Scientist: The target is a bacterial DUF5758 domain-containing protein.

Target sequence: MQCPEEGSFIAYKKAKGLVVKLLIPDDAKRSSATSRKCRCDKAKVLEIMQPDKTTSNQTSVPSNYDPDFVYEVGKTVMVSDFEEDRFVECAAGIHFFITFDEAKKY

Starting nanobody, numbered sequentially along the chain: QVQLAESGGGLVQPGGSLRLSCSASGGILGFLRMGWYRQAPGKQRELVASISSYNGGKTNYADSVKGRFTISRDNVEKRVYLEMNNLKPEDTAVYYCNAKSEDGEYWGQGTQVTVSS

Predicted starting complex, target first:
Amino acid sequence: MQCPEEGSFIAYKKAKGLVVKLLIPDDAKRSSATSRKCRCDKAKVLEIMQPDKTTSNQTSVPSNYDPDFVYEVGKTVMVSDFEEDRFVECAAGIHFFITFDEAKKY
Amino acid sequence: QVQLAESGGGLVQPGGSLRLSCSASGGILGFLRMGWYRQAPGKQRELVASISSYNGGKTNYADSVKGRFTISRDNVEKRVYLEMNNLKPEDTAVYYCNAKSEDGEYWGQGTQVTVSS
């Protein structure tokens, strides 16, 4: 519904007040939950953006709750053991939105 | 809602062993990091051990437990374990399971471990 079932696509997530632009590669596992927030097992970091859509001077930003999980421009983040069942209640995976505005508001 | 549940605590003599277990509603798979913290009376909560779901499942341990405690993840049983060997009175504390995702941090209610003659 919100998340393409096949192919690669651009997505966005909020981290530390910035917006991370992601490429979700065609071989990424992905799942839409019950809303426009989606999950995947891997994503390539394309750009770190300020809320006004300009490029941030930061080339990396840590996740909000695990400072060792860092989004770095040009690198792919991955998690193992991704839960594929979209109806299972869980907070697993790398979370994202399809649009910049949804991610910024999150 | 994510809920964490611990089990395996109890009373043990010095030198003994316990195995703590943690499960999460919806399973433990895909959290960025899971781990164990402990809090003894009058002390601050401290990290005991953690294990990530990235970088090959990297583990971290507090210096006070290295060589005695082992954290592991079991994908078949869908649990995270803390194996505690050669227990000492100073290991007495409430042990809490912790899970970190991108959108939140979650805590269990805790399980008491008491190491006493």

Colleague: Every structure and outcome here is a computational prediction, not a measurement.

Scientist: In terms of predicted binding, is the Ile28→Glu + Ser53→Leu variant an improvement or a regression over the starting nanobody, our template?

Colleague: A regression. In the template, Ile28 in CDR1 has no stable contact, while Ser53 in CDR2 hydrogen-bonds through its backbone to target Ser80. The variant has no reliable pose, so contacts cannot explain the loss.

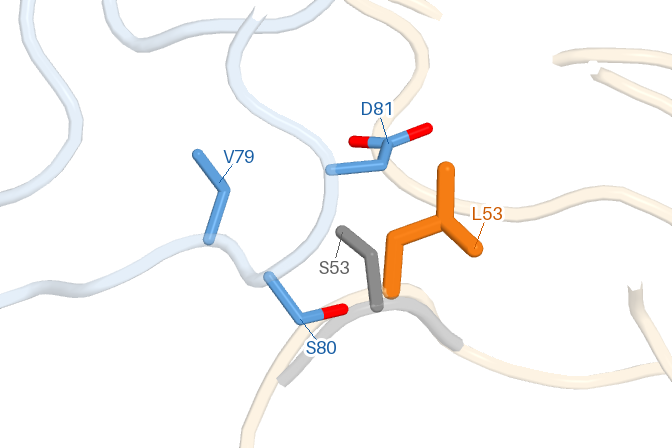
Ser53→Leu beside target Val79, Ser80 and Asp81, with the old side chain gray, the new one orange and the target blue. These views use one predicted model apiece and draw its polar contacts as dashes; the text goes by what most predictions agree on, which may be fewer bonds.

Scientist: Tell me if Gly30→Leu + Ser53→Leu + Glu102→Asp compromises binding.

Colleague: Yes, predicted binding is compromised. In CDR1, Leu30 touches target Asp81, Phe82 and Ala92 but gives up glycine's backbone hydrogen bonds to Asp81 and Gly93. Leu53 loses the backbone pairing with target Ser80. In CDR3, Asp102 keeps the salt bridge to target Lys13 and bonds to His95, which binder Asp103 releases. The lost backbone bonds may outweigh the gains.

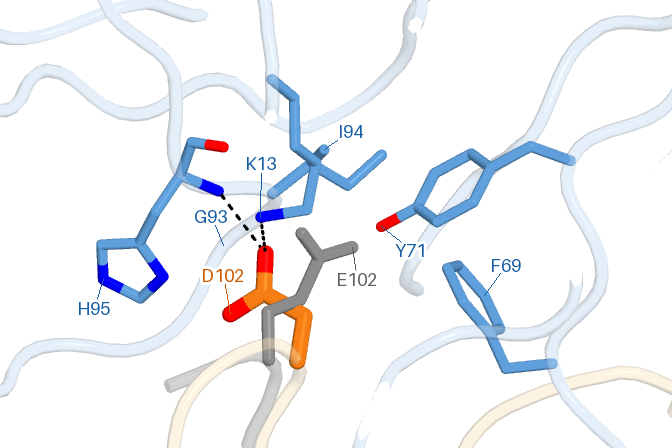
Glu102→Asp among target Lys13, Tyr71 and His95.

Scientist: Is the Gly26→Lys + Glu102→Tyr + Gly104→Phe variant a stronger binder than the template?

Colleague: No, it is predicted to be much weaker, with no dependable pose. The glycines, in CDR1 and CDR3, only graze the target. Tyrosine cannot reproduce Glu102's salt bridge to target Lys13, a plausible cost, though the added bulk elsewhere could also matter.

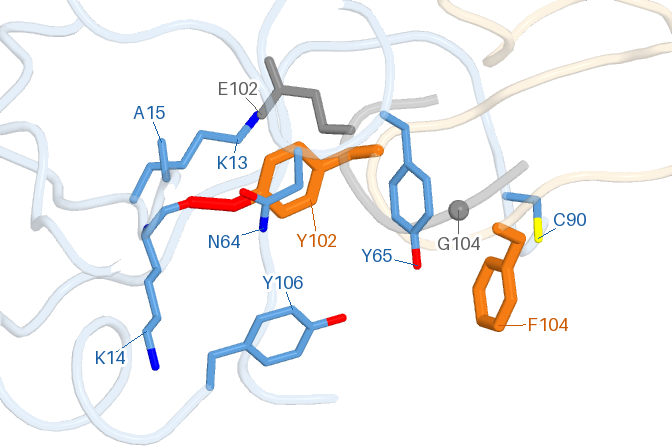
Glu102→Tyr + Gly104→Phe near target Lys13, Tyr65 and Tyr106.

Scientist: Is Gly30→Val + Ser53→Asp + Gly104→Phe an improvement or a regression?

Colleague: A large predicted regression, and its placement is uncertain. Branched valine may disturb the backbone bonds Gly30 makes to target Asp81 and Gly93, while Asp53 would bring a negative charge near that same aspartate.

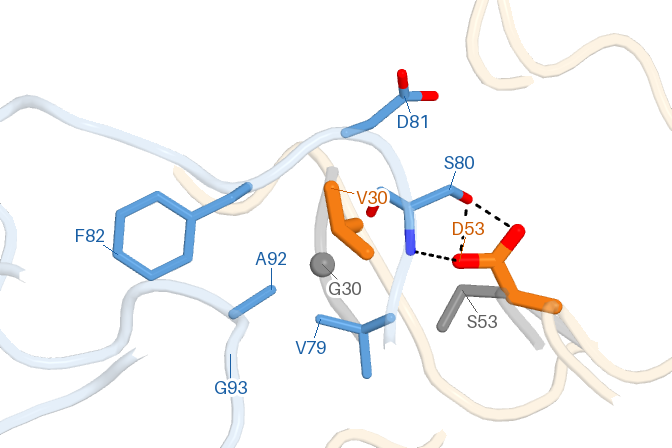
Gly30→Val + Ser53→Asp near target Ser80, Asp81 and Gly93.

Scientist: Tell me if Leu32→Ala + Asp103→Val + Gly104→Asn compromises binding.

Colleague: Yes, severely in the prediction, and no clear pose emerges. Leu32 in CDR1 rests against target Asp66 and Phe69, which alanine may be too short to reach. Valine cannot supply Asp103's salt bridge to target Lys37 or its hydrogen bonds to His95 and Tyr106.

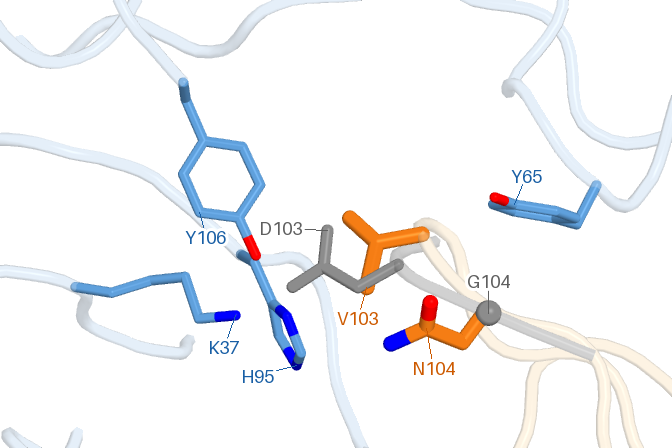
Asp103→Val + Gly104→Asn laid onto the template's pose, near target Lys37, Tyr65, His95 and Tyr106.

Scientist: Is the Ile28→Glu + Ser53→Leu + Glu102→Asp variant a stronger binder than the template?

Colleague: Yes, it is predicted to be stronger, and it becomes the template. The pose shifts. Unlike isoleucine, Glu28 engages the target, hydrogen-bonding to Thr34 and forming a salt bridge with Arg86. Leu53 keeps the bonds to target Ser80 and meets Ala92. Asp102 holds target Lys13 and Tyr71 and adds His95. Binder Phe31 takes over Gly30's backbone bond to target Gly93.

Only Glu102→Asp separates this from the first variant, so the shorter acid helps in this setting. It was not enough alongside Gly30→Leu + Ser53→Leu.

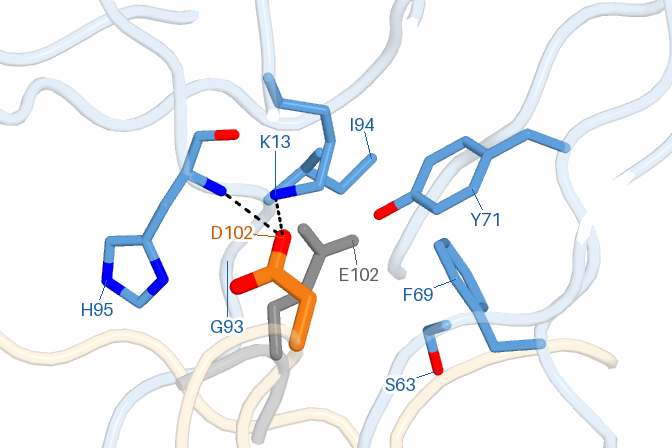
Glu102→Asp among target Lys13, Tyr71, Ile94 and His95.

Scientist: Is Leu29→Ile + Gly30→Leu + Met34→Glu an improvement or a regression over that template?

Colleague: A large predicted improvement, and all three CDR1 replacements carry forward. Where Gly30 only skims the surface, Leu30 nestles against target Arg39, Phe82, Ala91, Ala92 and Gly93, and its backbone bonds to His95. Ile29 stays peripheral, and Glu34 loses methionine's contact with target Cys90.

Leu30 is the likeliest contributor, though it is not isolated. Earlier it displaced glycine's backbone bonds, whereas in the shifted pose it seems to fill unused space.

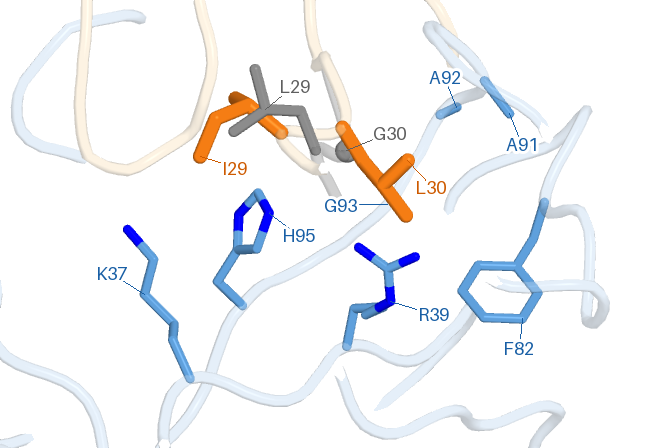
Gly30→Leu + Leu29→Ile near target Arg39, Phe82, Ala92 and His95.

Scientist: Tell me if Leu53→Pro + Ser101→Ala compromises binding.

Colleague: Yes, predicted binding falls sharply, leaving no trustworthy pose. Leu53 pairs its backbone with target Ser80, and proline, rigid and lacking an amide hydrogen, could break that pairing. Ser101 in CDR3 hardly meets the target but might support its own loop.

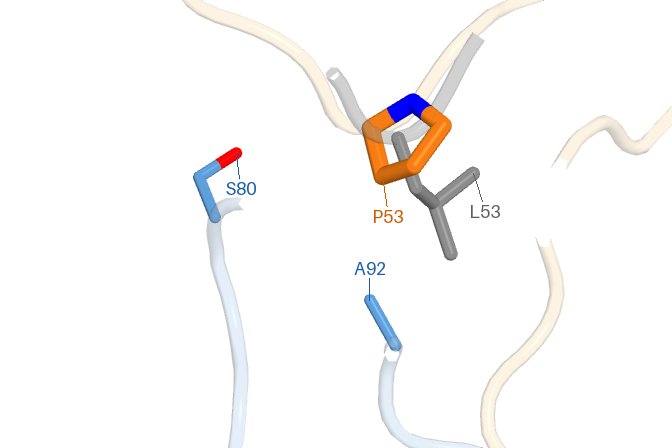
Leu53→Pro laid onto the template's pose, beside target Ser80 and Ala92.

Scientist: Is the Glu28→Phe + Leu32→Pro + Lys100→Arg variant a stronger binder?

Colleague: No, far weaker as modelled, and the pose moves. Phe28 loses glutamate's hydrogen bonds to target Thr34, Pro32 leaves target Phe69 for Val79 and Ala92, and Arg100 in CDR3 trades target Tyr65 for Asp66. Binder Leu30 also slips off target Arg39, suggesting that CDR1 is unseated.

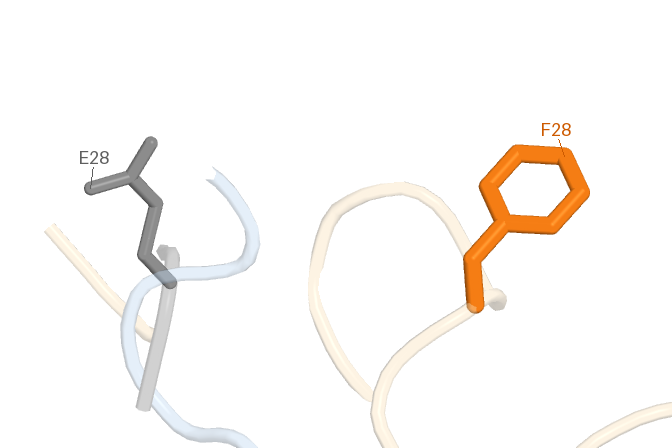
Glu28→Phe with the old binder laid onto the new pose, and no target residue close enough to draw.

Scientist: Is Leu30→Arg + Tyr54→Arg an improvement or a regression?

Colleague: A large predicted regression, without a settled pose. Arg30 would put a positive charge in leucine's snug site beside target Arg39. In CDR2, Arg54 removes a tyrosine that lies against target Phe69 and Val79 and hydrogen-bonds to Asp66. Either could be costly.

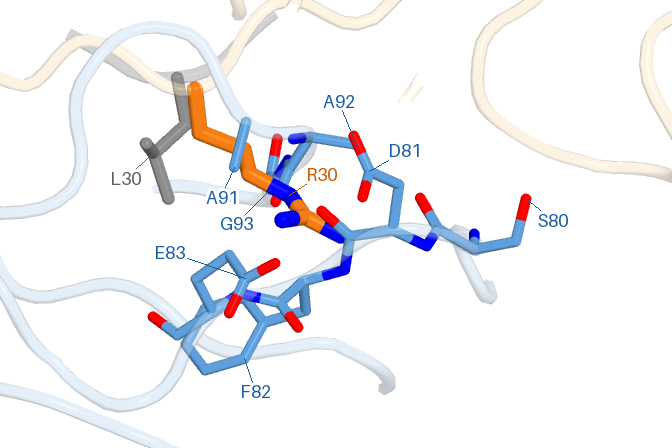
Leu30→Arg laid onto the template's pose, near target Phe82, Ala91 and Ala92.

Scientist: Tell me if Leu30→Ile + Ser101→Tyr compromises binding.

Colleague: Yes, modelled binding is badly compromised, and the pose is unresolved. Isoleucine branches closer to the backbone than leucine and may fit poorly against target Ala91 to Gly93. Alternatively, tyrosine may be too large where Ser101 brushes target Tyr65 and His95.

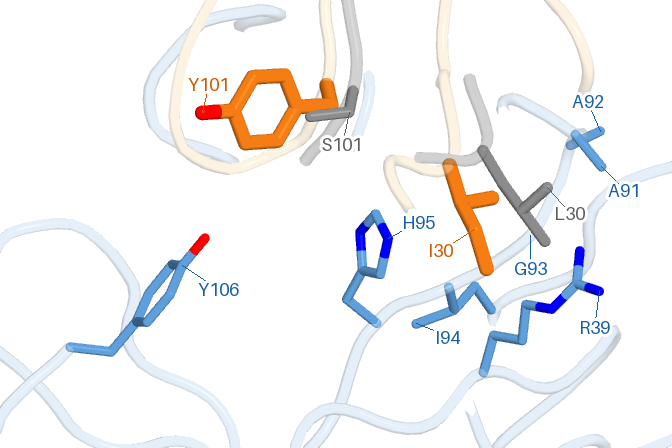
Leu30→Ile + Ser101→Tyr near target Arg39, Gly93, His95 and Tyr106.

Scientist: Is the Leu32→Pro + Ser101→Lys + Asp102→Glu variant stronger than the template?

Colleague: No, it is expected to be much weaker, and it cannot be placed reliably. Proline may distort CDR1 where Leu32 meets target Phe69. Lys101 adds positive charge next to the binder's salt bridge with target Lys13, and the longer Glu102 may lose aspartate's bonds to target His95.

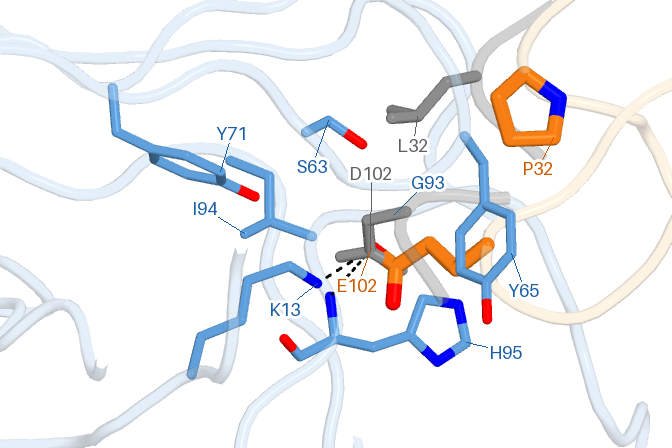
Asp102→Glu + Leu32→Pro near target Lys13, Tyr71 and His95.

Scientist: Is Glu28→His + Tyr54→Ile + Asp103→Tyr an improvement or a regression?

Colleague: A steep predicted regression, with no convincing pose. In the template, Glu28 bonds to target Thr34, Tyr54 to target Asp66, and Asp103 forms salt bridges with target Lys13 and Lys37. Each CDR probably loses a polar anchor, so no single replacement takes the blame.

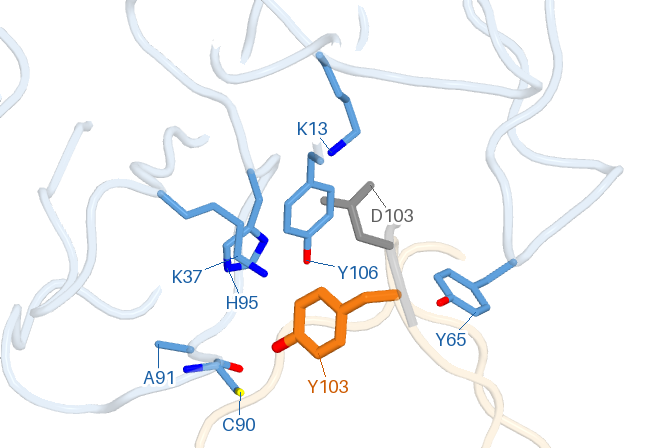
Asp103→Tyr near target Lys13, Lys37 and Tyr106.

Scientist: Tell me if Phe31→Tyr + Leu53→Val + Ser101→Lys compromises binding.

Colleague: Yes, computed binding drops greatly, and the arrangement is uncertain. Phe31 leans on target Cys90 and pairs its backbone with Ala91 and Gly93, while Leu53 touches target Ala92. An added hydroxyl or a shorter side chain could upset that fit, and Lys101 is again a suspect.

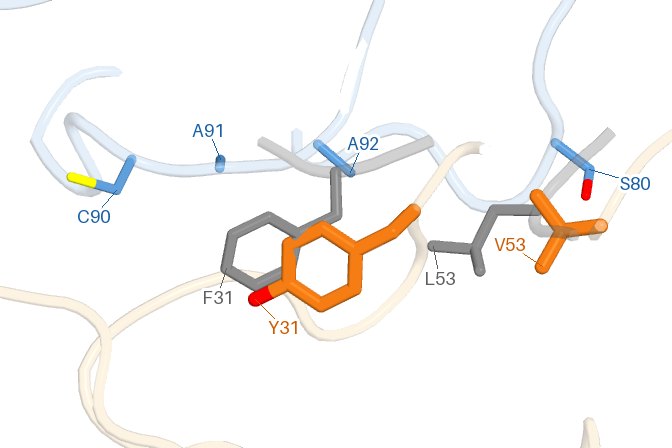
Leu53→Val + Phe31→Tyr near target Ser80, Cys90, Ala91 and Ala92.

Scientist: Is the Leu32→Ile + Gly104→Glu variant a stronger binder than the template?

Colleague: Yes, stronger in the prediction, so it becomes the template. Ile32 keeps target Phe69 and adds Asp66. Glu104 hydrogen-bonds to target Tyr106, whereas glycine only grazed Tyr65. Binder Tyr54, Asp102 and Asp103 also gain contacts with target Asp68, Ile94 and Asn64, respectively. The loops seem to sit more closely, through either replacement or both.

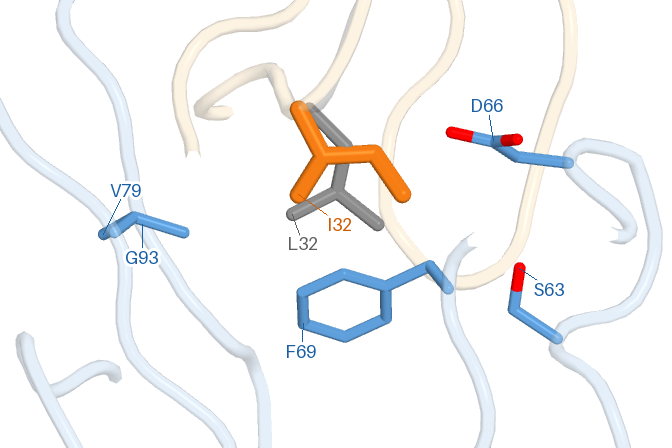
Leu32→Ile among target Asp66, Phe69 and Val79.

Scientist: Is Gly27→Arg + Ile29→Gln + Ile32→Ser an improvement or a regression?

Colleague: A large predicted regression, with no firm pose. Gly27 and Ile29 make little contact, though they may shape CDR1. Small, polar serine probably cannot cover target Asp66 and Phe69 as Ile32 does.

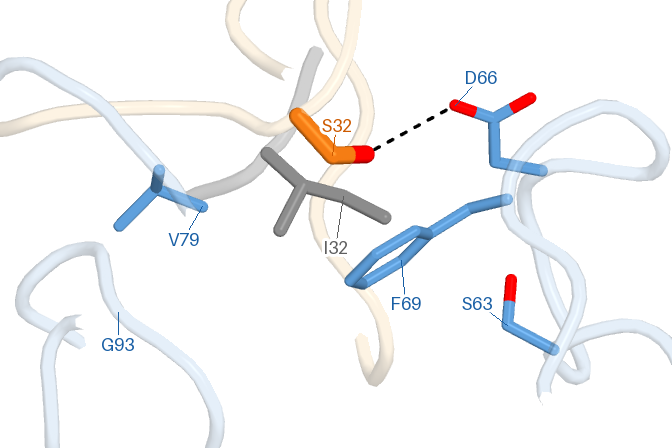
Ile32→Ser near target Ser63, Asp66 and Phe69.

Scientist: Tell me if Ile32→Ser + Leu53→Arg + Ser101→Arg compromises binding.

Colleague: Yes, heavily as modelled, and no dependable placement is found. Besides shrinking the side chain facing target Phe69, it puts long, charged arginines where Leu53 meets target Ala92 and Ser101 skims target His95. Crowding is plausible but unconfirmed.

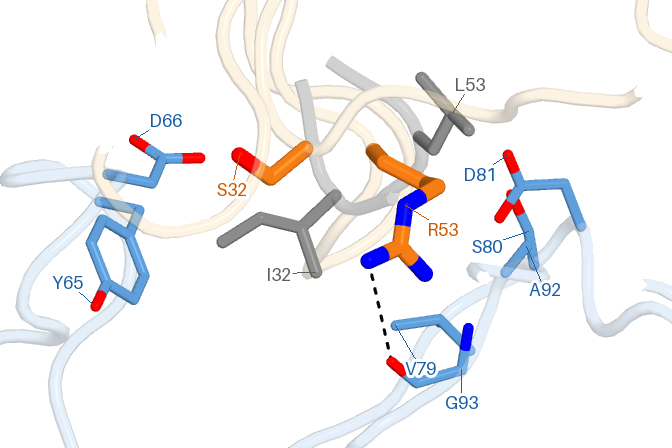
Leu53→Arg + Ile32→Ser near target Asp66, Ser80 and Ala92.

Scientist: Is the Gly26→Lys + Lys100→Arg variant a stronger binder?

Colleague: No, it is predicted to be far weaker. Lys26 keeps the backbone bond to target Glu89. Arg100 loses target Asp66 but hydrogen-bonds to Tyr65's backbone. Framework Lys78 loses a salt bridge to target Glu83, while binder Glu104 gains one to target Lys37. These trades do not explain so large a drop.

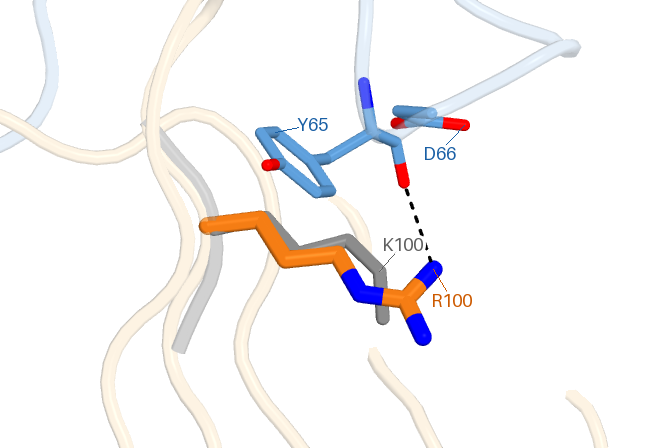
Lys100→Arg beside target Tyr65 and Asp66.

Scientist: Is Leu30→Met + Phe31→Ser + Tyr54→Asn an improvement or a regression?

Colleague: A large predicted regression, with the pose in doubt. It removes Phe31's ring from target Cys90 and Tyr54's from target Phe69 and Val79, and flexible methionine may fill Leu30's site less well. Lost nonpolar contact is a likely cause.

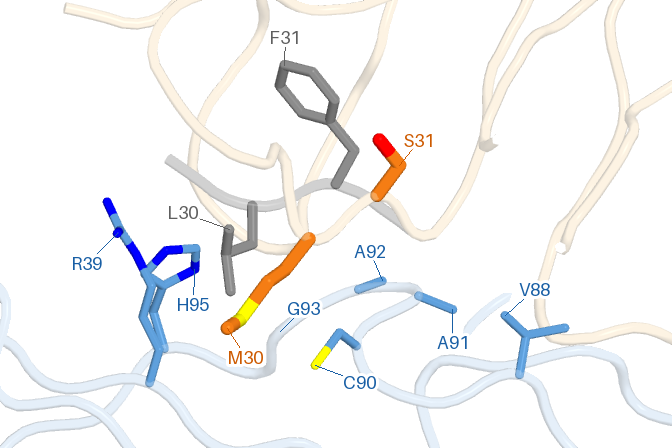
Leu30→Met + Phe31→Ser near target Arg39, Cys90, Ala91 and His95.

Scientist: Which design is best overall?

Colleague: The one carrying Ile28→Glu + Leu29→Ile + Gly30→Leu + Leu32→Ile + Met34→Glu + Ser53→Leu + Glu102→Asp + Gly104→Glu. It is predicted to bind far better than the start, with a confidently modelled interface.

Final sequence: QVQLAESGGGLVQPGGSLRLSCSASGGEILFIREGWYRQAPGKQRELVASISLYNGGKTNYADSVKGRFTISRDNVEKRVYLEMNNLKPEDTAVYYCNAKSDDEEYWGQGTQVTVSS

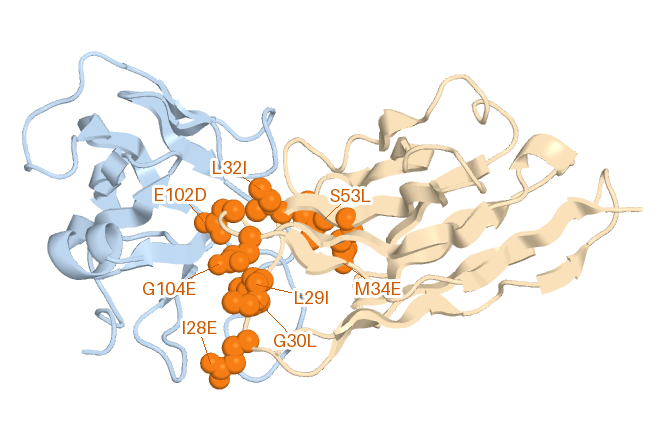
The final complex, target pale blue and binder pale orange, with side chains that differ from the start as orange spheres.

Scientist: What does this target want from a binder?

Colleague: The predictions favor a CDR1 with Glu28 bonding to target Thr34, Leu30 filling the site by target Arg39 and Phe82, and Phe31 lying along target Cys90 to Gly93. Target Phe69 suits an aliphatic side chain at binder position 32 and tyrosine at 54, while Leu53 pairs its backbone with target Ser80.

They also favor matched charges: binder Asp102 and Asp103 facing the target's Lys13 and Lys37 patch, Arg33 facing target Asp66 and Asp68, and framework Arg73 and Lys78 facing target Asp81. Binder Glu104 adds a hydrogen bond to target Tyr106.

They disfavor variants with proline at 32 or 53, small residues at 32, bulky or basic ones at 101, or loss of the contacting acids and aromatic rings. Because the replacements come in groups, these preferences are inferences, and as Leu30 suggests, they can depend on the pose.